The starting design was an antibody Fv modelled against a helical face of the exodeoxyribonuclease 7 small subunit from Bacillota. Nothing here rests on binding measurements: every structure and every outcome was computed.

Target: MEYESFEKALEELKNIVETFENNKELTLDDLLDNYEKGMKAYVYCMKKLDDTQKKIKIIDENMPL

Starting design: VH: QVQLVQSGAEVKKPGASVKVSCKASGYTFTRYIMNWVRQATGQGLEWMGGMVPAYDYAGYAQKFQGRVTMTTNTAISTAYMELSSLRSEDTAVYYCVRTLPWFFSLALENVSEPWGQGTLVTVSS VL: QSVLTQPPSASGTPGQRVTISCSGSSSNIGSNGVSWYQQLPGTAPKLLIYSNNKRASGVPDRFSGSKSGTSASLAIGGLQSEDEADYYCAALDILSPGARVFGGGTRLTVL

Computed backbone of the complex, before any changes:
Amino acid sequence: MEYESFEKALEELKNIVETFENNKELTLDDLLDNYEKGMKAYVYCMKKLDDTQKKIKIIDENMPL
Amino acid sequence: QVQLVQSGAEVKKPGASVKVSCKASGYTFTRYIMNWVRQATGQGLEWMGGMVPAYDYAGYAQKFQGRVTMTTNTAISTAYMELSSLRSEDTAVYYCVRTLPWFFSLALENVSEPWGQGTLVTVSS
Amino acid sequence: QSVLTQPPSASGTPGQRVTISCSGSSSNIGSNGVSWYQQLPGTAPKLLIYSNNKRASGVPDRFSGSKSGTSASLAIGGLQSEDEADYYCAALDILSPGARVFGGGTRLTVL
């Protein structure tokens, strides 16, 4: 459901990519499950990267020298 | 038959905002990513951002960060792109594009990426 | 200034095979799958190729794609007059997560 870290979410996404690239015989249920897991991991990673950019911008704007 | 039907052409003055709609049909709206791509007259393609309706998440190209908002109304399968503080260089045709996430298209053959018909936005004094 | 570099034009005669190049970097083409789009005059773009060499739905097999290192190529065999269009390459770029980058486009003329 929720990931413990960016690195764990990224690792799951990489594992899903490896599963798809190896072209193993996947059932429909396997495809749907990996799609749902992949999308969750992807959105988590993107949100984390967005939050980092927002914090960086705030620091730049709010830290007068 | 998948269709993406966009709102009509708009003429705006500099400093105004525009909101383009993209009504989707023929597929499960929440299972795909909706992207916005623009093209100035005689120019190339420029990706603006993408919206994942199932998670209410939008990611924007850095160039448009702070000026663009992408939203959806899943009850009516419609995506929206709003661009504020318009300038003359924002004059372009704006397209919505349905995509699969890259990690999933690896597993599929014969993928399609439906595009809307385009919406001309003209920014002039 | 597009992130991916394409020749601005290409030409051929009916029946000829033509290729269109796309040059990028390790952060885009070198790390991610390449897509190709066809834009016929006055129309929206259409996906031709995704994941380097997979044809999109309804695309004839005379269109093919390949990738080597940080460069990609679109090949059009058996050139037809209706192939006269603009062609764009695209890829994700890991330096701008989630962002898709495009080539500047190649205008193909069929003589």

Numbering runs sequentially along each chain. Antibody residues are marked heavy or light, and unmarked residues are the target's. CDR-H3 lay across a hydrophobic patch running from Leu13 and Phe20 to Tyr35 and Tyr42. CDR-H1 and CDR-H2 covered the stretch from Tyr35 to Asp50, and CDR-L3 reached Met46 and Leu49.

The first variant was heavy Arg31→Lys/Tyr32→Pro/Phe103→Leu/Leu106→Asp. Heavy Arg31 had made a backbone hydrogen bond with Tyr35, which heavy Tyr32 grazed. Heavy Phe103 had nestled among Leu13, Tyr35, Gly38, Met39 and Tyr42, while heavy Leu106 brushed Val17, Phe20 and Glu21. The swaps greatly weakened predicted binding, and no reliable pose emerged. Losing a central ring and placing a carboxylate near Glu21 were both plausible costs.

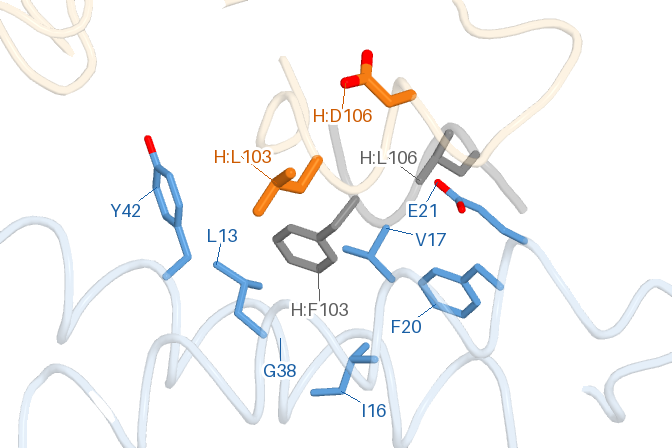
Heavy Phe103→Leu/Leu106→Asp near Leu13, Phe20, Glu21 and Tyr42, with old side chains gray, new ones orange and target residues blue. These views use one predicted model apiece and draw its polar contacts as dashes; the text counts only contacts that most of the models share.

Next came heavy Trp102→Phe/Phe104→Leu with light Ile94→Leu. Heavy Trp102 had rested on Val17 and heavy Phe104 on Phe20 and Tyr35; light Ile94 had no stable contact. Against the running best, still the starting design, predicted binding was weaker. The pose was uncertain, but the smaller heavy side chains may have covered the patch less well.

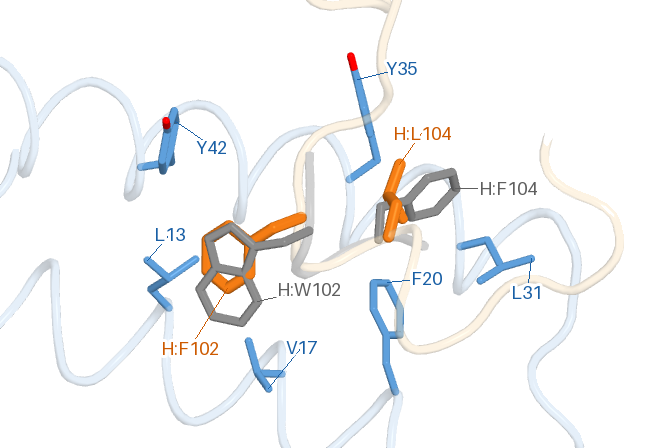
Heavy Phe104→Leu/Trp102→Phe near Val17, Phe20 and Tyr35.

Another variant combined heavy Leu106→Phe with light Asp93→Leu/Leu95→Tyr/Pro97→Leu. Of the old residues, only light Pro97 had made firm contact, with Met46 and Leu49. The variant ranked higher for predicted binding and became the running best. Heavy Phe106 settled against Val17, Phe20 and Glu21, light Tyr95 against Leu49, and light Leu97 against Tyr42 and Met46; light Leu93 made no lasting contact. Light Ser96 gained a backbone hydrogen bond with Tyr42, while heavy Tyr57 let go of Asp50. Broader hydrophobic coverage probably outweighed that loss.

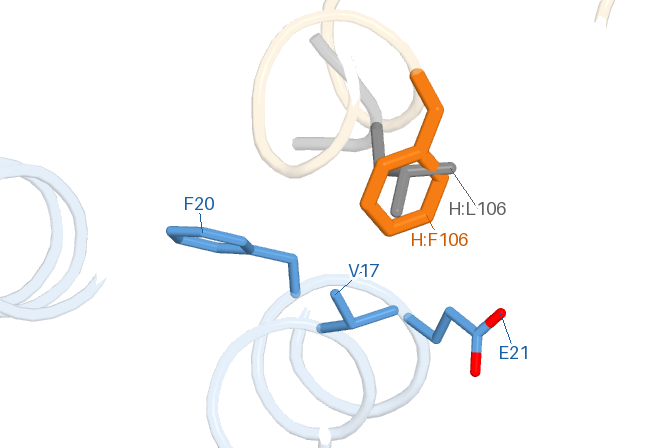
Heavy Leu106→Phe beside Val17, Phe20 and Glu21.

Heavy Val52→Ala/Phe103→Gly were then paired with light Tyr95→Glu/Ser96→Asp. The old residues had contacted, respectively, Val43, the groove around Gly38, Leu49 and Tyr42. Predicted binding weakened sharply, leaving no trustworthy pose. Glycine likely left the groove empty, and the acids would have suited a largely nonpolar surface poorly.

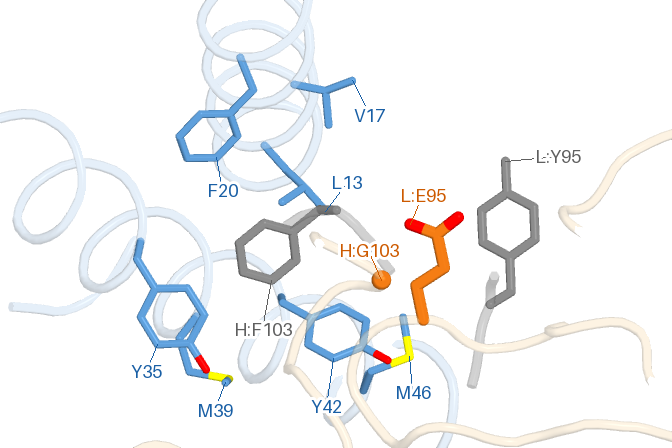
Heavy Phe103→Gly and light Tyr95→Glu, overlaid on the earlier pose near Leu13, Tyr35, Tyr42 and Met46.

In heavy Tyr32→Phe/Val52→Ile with light Ser96→Pro, the outgoing residues had skimmed Tyr35, leaned on Val43 and hydrogen-bonded to Tyr42, in that order. Compared with the running best, predicted binding was stronger, and all three swaps were kept. Heavy Ile52 met Met39, while heavy Phe32 and light Pro96 made only glancing contacts. Heavy Arg31 gained a salt bridge with Glu36, and heavy Tyr57 recovered its hydrogen bond to Asp50. The benefit may have come indirectly, through loop positioning.

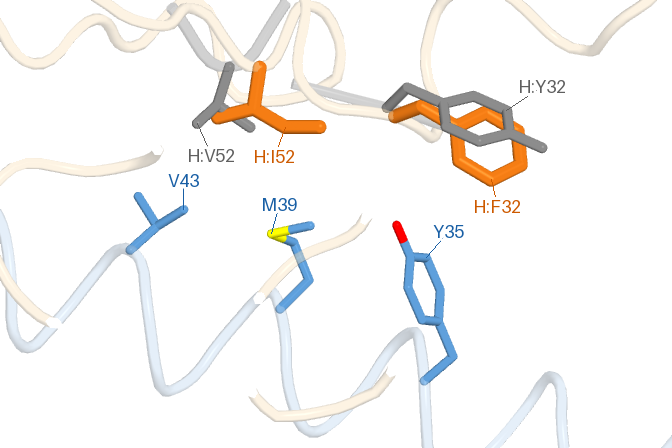
Heavy Val52→Ile/Tyr32→Phe near Tyr35, Met39 and Val43.

Heavy Tyr55→Val/Phe103→Thr/Ala107→Leu altered a ring lying over Met39, Lys40 and Val43, the ring in the groove, and a methyl against Phe20. This variant ranked far lower for predicted binding and could not be placed confidently. Short, branched side chains probably could not replace the rings, and leucine may have crowded Phe20.

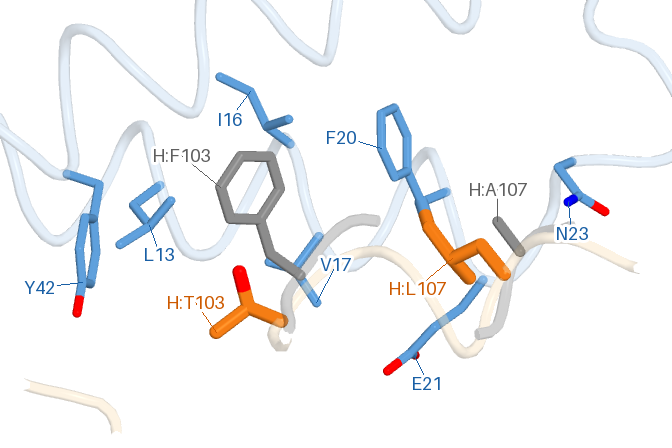
Heavy Phe103→Thr/Ala107→Leu near Leu13, Phe20 and Tyr42.

Heavy Phe103→Ile was tried with light Ile94→Gln/Tyr95→Met. Heavy Phe103 still occupied the groove. By now light Ile94 had a backbone hydrogen bond with Tyr42, and light Tyr95 lay on Met46 and Leu49 while hydrogen-bonding to Asp50. The swaps greatly weakened modelled binding, with no dependable pose. The groove may have needed a flat ring as well as hydrophobicity, and methionine lacked tyrosine's hydroxyl.

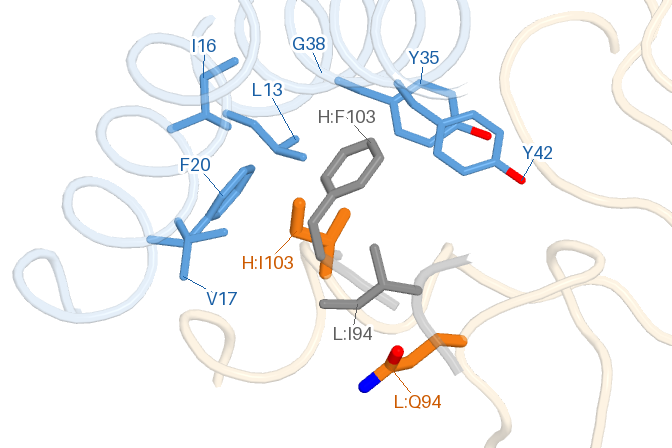
Heavy Phe103→Ile and light Ile94→Gln near Leu13, Gly38 and Tyr42.

The next variant joined heavy Ile33→Leu/Ala107→Phe to light Leu93→Ile/Tyr95→Leu. Heavy Ile33 and light Leu93 had lightly touched Met39 and Tyr42, respectively; heavy Ala107 had met Phe20, and light Tyr95 had spanned Met46, Leu49 and Asp50. Relative to the running best, predicted binding was far weaker. The pose was unresolved, but bulk at heavy 107 and the missing hydroxyl were again suspects.

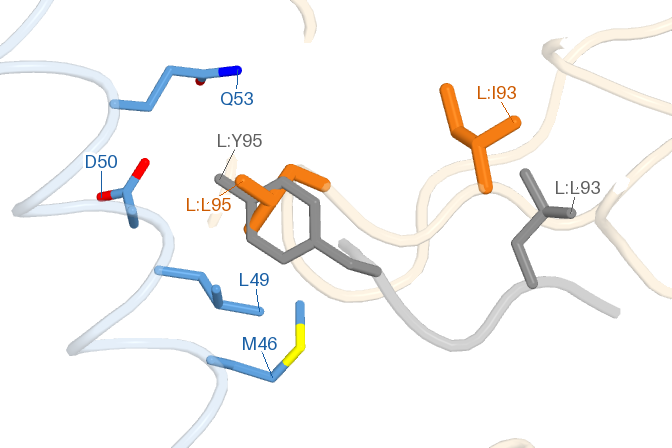
Light Tyr95→Leu/Leu93→Ile near Met46, Leu49 and Asp50.

Heavy Phe104→Leu was combined with light Asn32→Tyr/Tyr95→Leu. Heavy Phe104 had contacted Phe20, Leu31 and Tyr35, light Asn32 nothing consistently, and light Tyr95 the same site as before. The variant ranked far below the running best for predicted binding. Heavy Leu104 lost Leu31, light Tyr32 found no partner, and light Leu95 kept the hydrophobic contacts but lost the bond to Asp50. Heavy Trp102 also slipped off Val17. Both leucines seemed to preserve only part of what the rings had supplied.

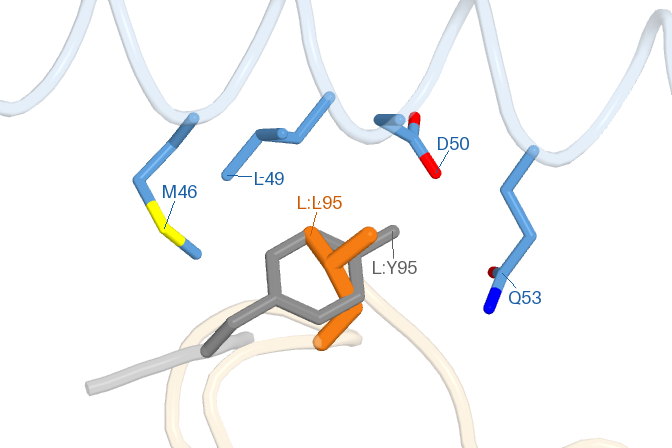
Light Tyr95→Leu near Met46, Leu49, Asp50 and Gln53.

Heavy Phe103→Ile/Phe104→Trp with light Leu93→Pro/Pro96→Arg changed the neighbouring rings flanking Tyr35 and Phe20, plus two residues at the fringe of Tyr42. Predicted binding fell steeply, and no credible pose remained. Losing the groove ring was one possible cause, as were crowding by tryptophan and distortion of CDR-L3.

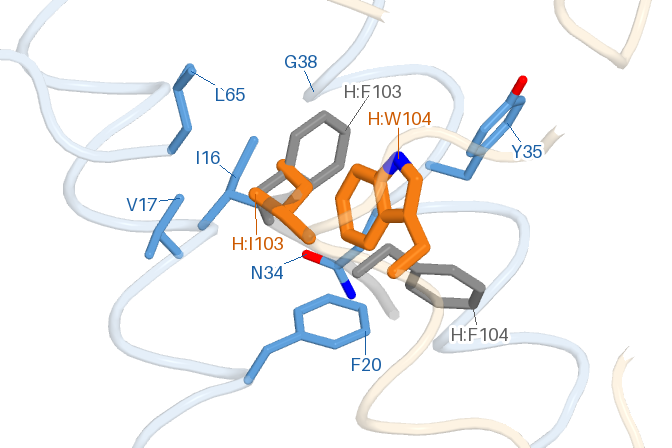
Heavy Phe103→Ile/Phe104→Trp near Phe20, Tyr35 and Gly38.

Then came heavy Phe104→Met/Ser105→Leu with light Ile94→Phe. Heavy Phe104 had touched Phe20, Leu31 and Tyr35, heavy Ser105 had no regular partner, and light Ile94 had offered only its backbone bond. Against the running best, predicted binding was stronger, so these swaps were carried forward. Light Phe94 kept that bond and entered a pocket lined by Leu10, Leu13, Tyr42, Cys45, Met46 and Leu49. Heavy Met104 retained the old ring's partners, and heavy Leu105 gained none. Filling the pocket was the likeliest benefit, though it was not tested alone.

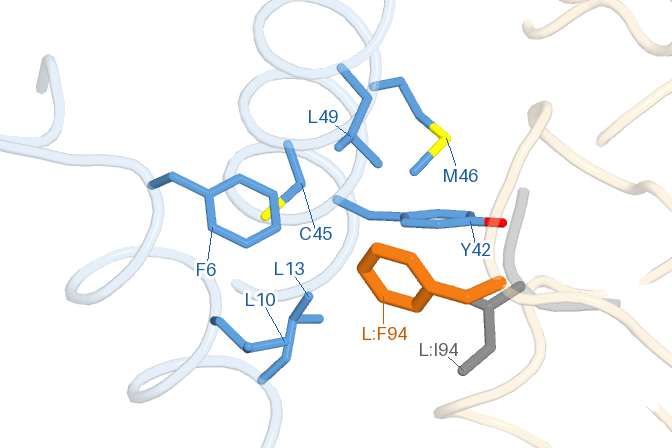
Light Ile94→Phe among Leu10, Leu13, Tyr42, Cys45, Met46 and Leu49.

Heavy Ile52→Val/Phe106→Leu with light Phe94→Val/Leu97→Pro replaced residues contacting, respectively, Met39, the surface from Val17 to Glu21, the pocket, and Tyr42 with Met46. The variant ranked lower for predicted binding. Light Val94 kept the backbone bond but vacated the pocket, heavy Leu106 lost Glu21, and light Pro97 lost Tyr42; heavy Val52 still reached Met39. A new hydrogen bond from light Tyr95 to Gln53 apparently could not offset the lost packing.

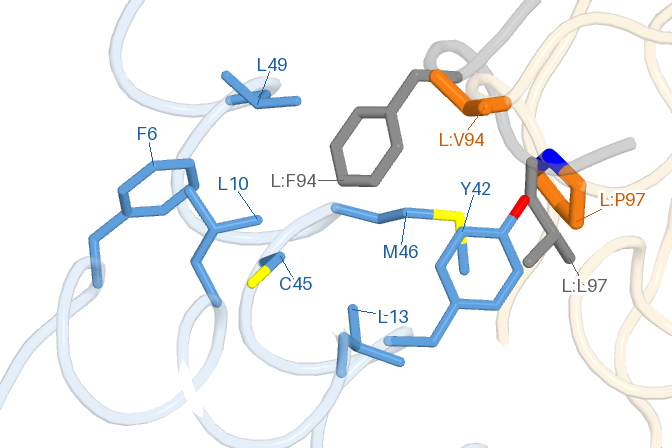
Light Phe94→Val/Leu97→Pro near Leu10, Tyr42, Met46 and Leu49.

Heavy Tyr55→Ser/Phe106→Met were tested with light Leu97→Thr. Heavy Tyr55 had covered Met39, Lys40 and Val43 and bonded to the Lys40 backbone, heavy Phe106 had covered Val17, Phe20 and Glu21, and light Leu97 had met Tyr42 and Met46. The swaps greatly weakened computed binding, and the pose became unreliable. Serine and threonine were probably too short and polar for these surfaces.

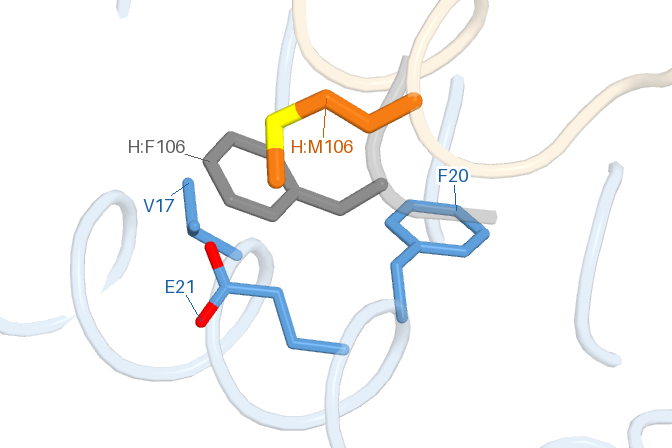
Heavy Phe106→Met beside Val17, Phe20 and Glu21.

In heavy Leu100→Gly/Phe106→Leu with light Phe94→Val/Tyr95→Leu, the old leucine had grazed Tyr35, while the rings had engaged the Phe20 region, the pocket and the Asp50 region. Predicted binding was far weaker than for the running best, without a convincing pose. Shedding aromatic surface at both ends of the site likely contributed, and glycine may have loosened CDR-H3.

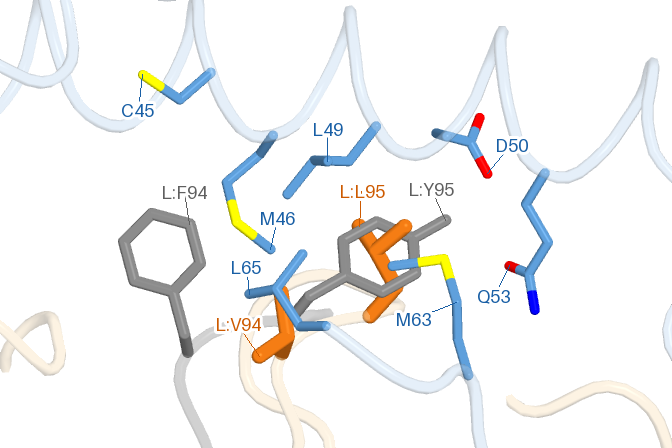
Light Phe94→Val/Tyr95→Leu near Cys45, Met46, Leu49 and Asp50.

Heavy Ile52→Met with light Phe94→Val/Tyr95→His replaced the residues on Met39, in the pocket and beside Asp50. This variant ranked far lower for predicted binding, and its placement was uncertain. Valine presumably left the pocket unfilled, and histidine may have fallen short of Asp50.

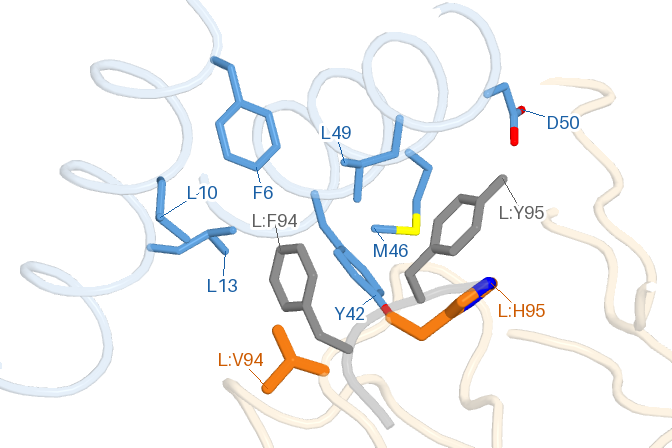
Light Phe94→Val/Tyr95→His, overlaid on the earlier pose near Leu10, Tyr42, Leu49 and Asp50.

The best design overall carried heavy Tyr32→Phe/Val52→Ile/Phe104→Met/Ser105→Leu/Leu106→Phe and light Asp93→Leu/Ile94→Phe/Leu95→Tyr/Ser96→Pro/Pro97→Leu. Its predicted binding was far better than the start's, with a confidently modelled interface.

Final design: VH: QVQLVQSGAEVKKPGASVKVSCKASGYTFTRFIMNWVRQATGQGLEWMGGMIPAYDYAGYAQKFQGRVTMTTNTAISTAYMELSSLRSEDTAVYYCVRTLPWFMLFALENVSEPWGQGTLVTVSS VL: QSVLTQPPSASGTPGQRVTISCSGSSSNIGSNGVSWYQQLPGTAPKLLIYSNNKRASGVPDRFSGSKSGTSASLAIGGLQSEDEADYYCAALLFYPLGARVFGGGTRLTVL

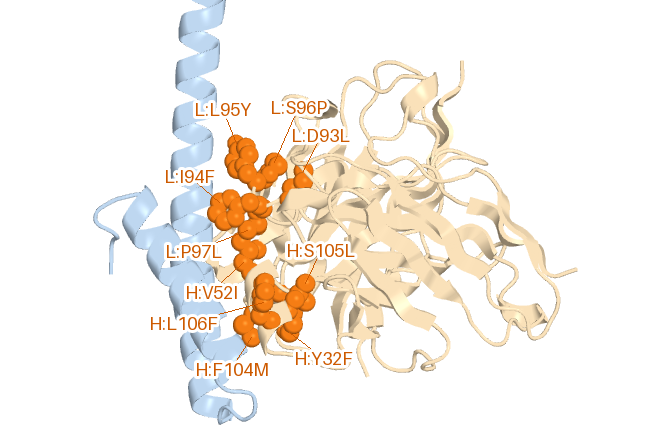
The final complex, with the target pale blue, the binder pale orange and side chains changed from the start as orange spheres.

Because swaps always came in groups, preferences at single positions remained inferences. The predictions favored broad hydrophobic coverage built on aromatic rings: heavy Phe103 in the Gly38 groove, light Phe94 in the pocket beside Cys45, and heavy Trp102 and Phe106 around Val17. Flexible heavy Met104 suited Phe20, Leu31 and Tyr35, while heavy Ile52 and light Leu97 supplied aliphatic packing on Met39 and Met46. Along the edge, the predictions favored heavy Tyr55, heavy Tyr57 and light Tyr95, which both packed and hydrogen-bonded, with heavy Arg31 opposite Glu36. They disfavored replacing heavy Phe103, heavy Tyr55 or light Tyr95, shrinking light Phe94, enlarging heavy Ala107, and bringing charge onto the hydrophobic face.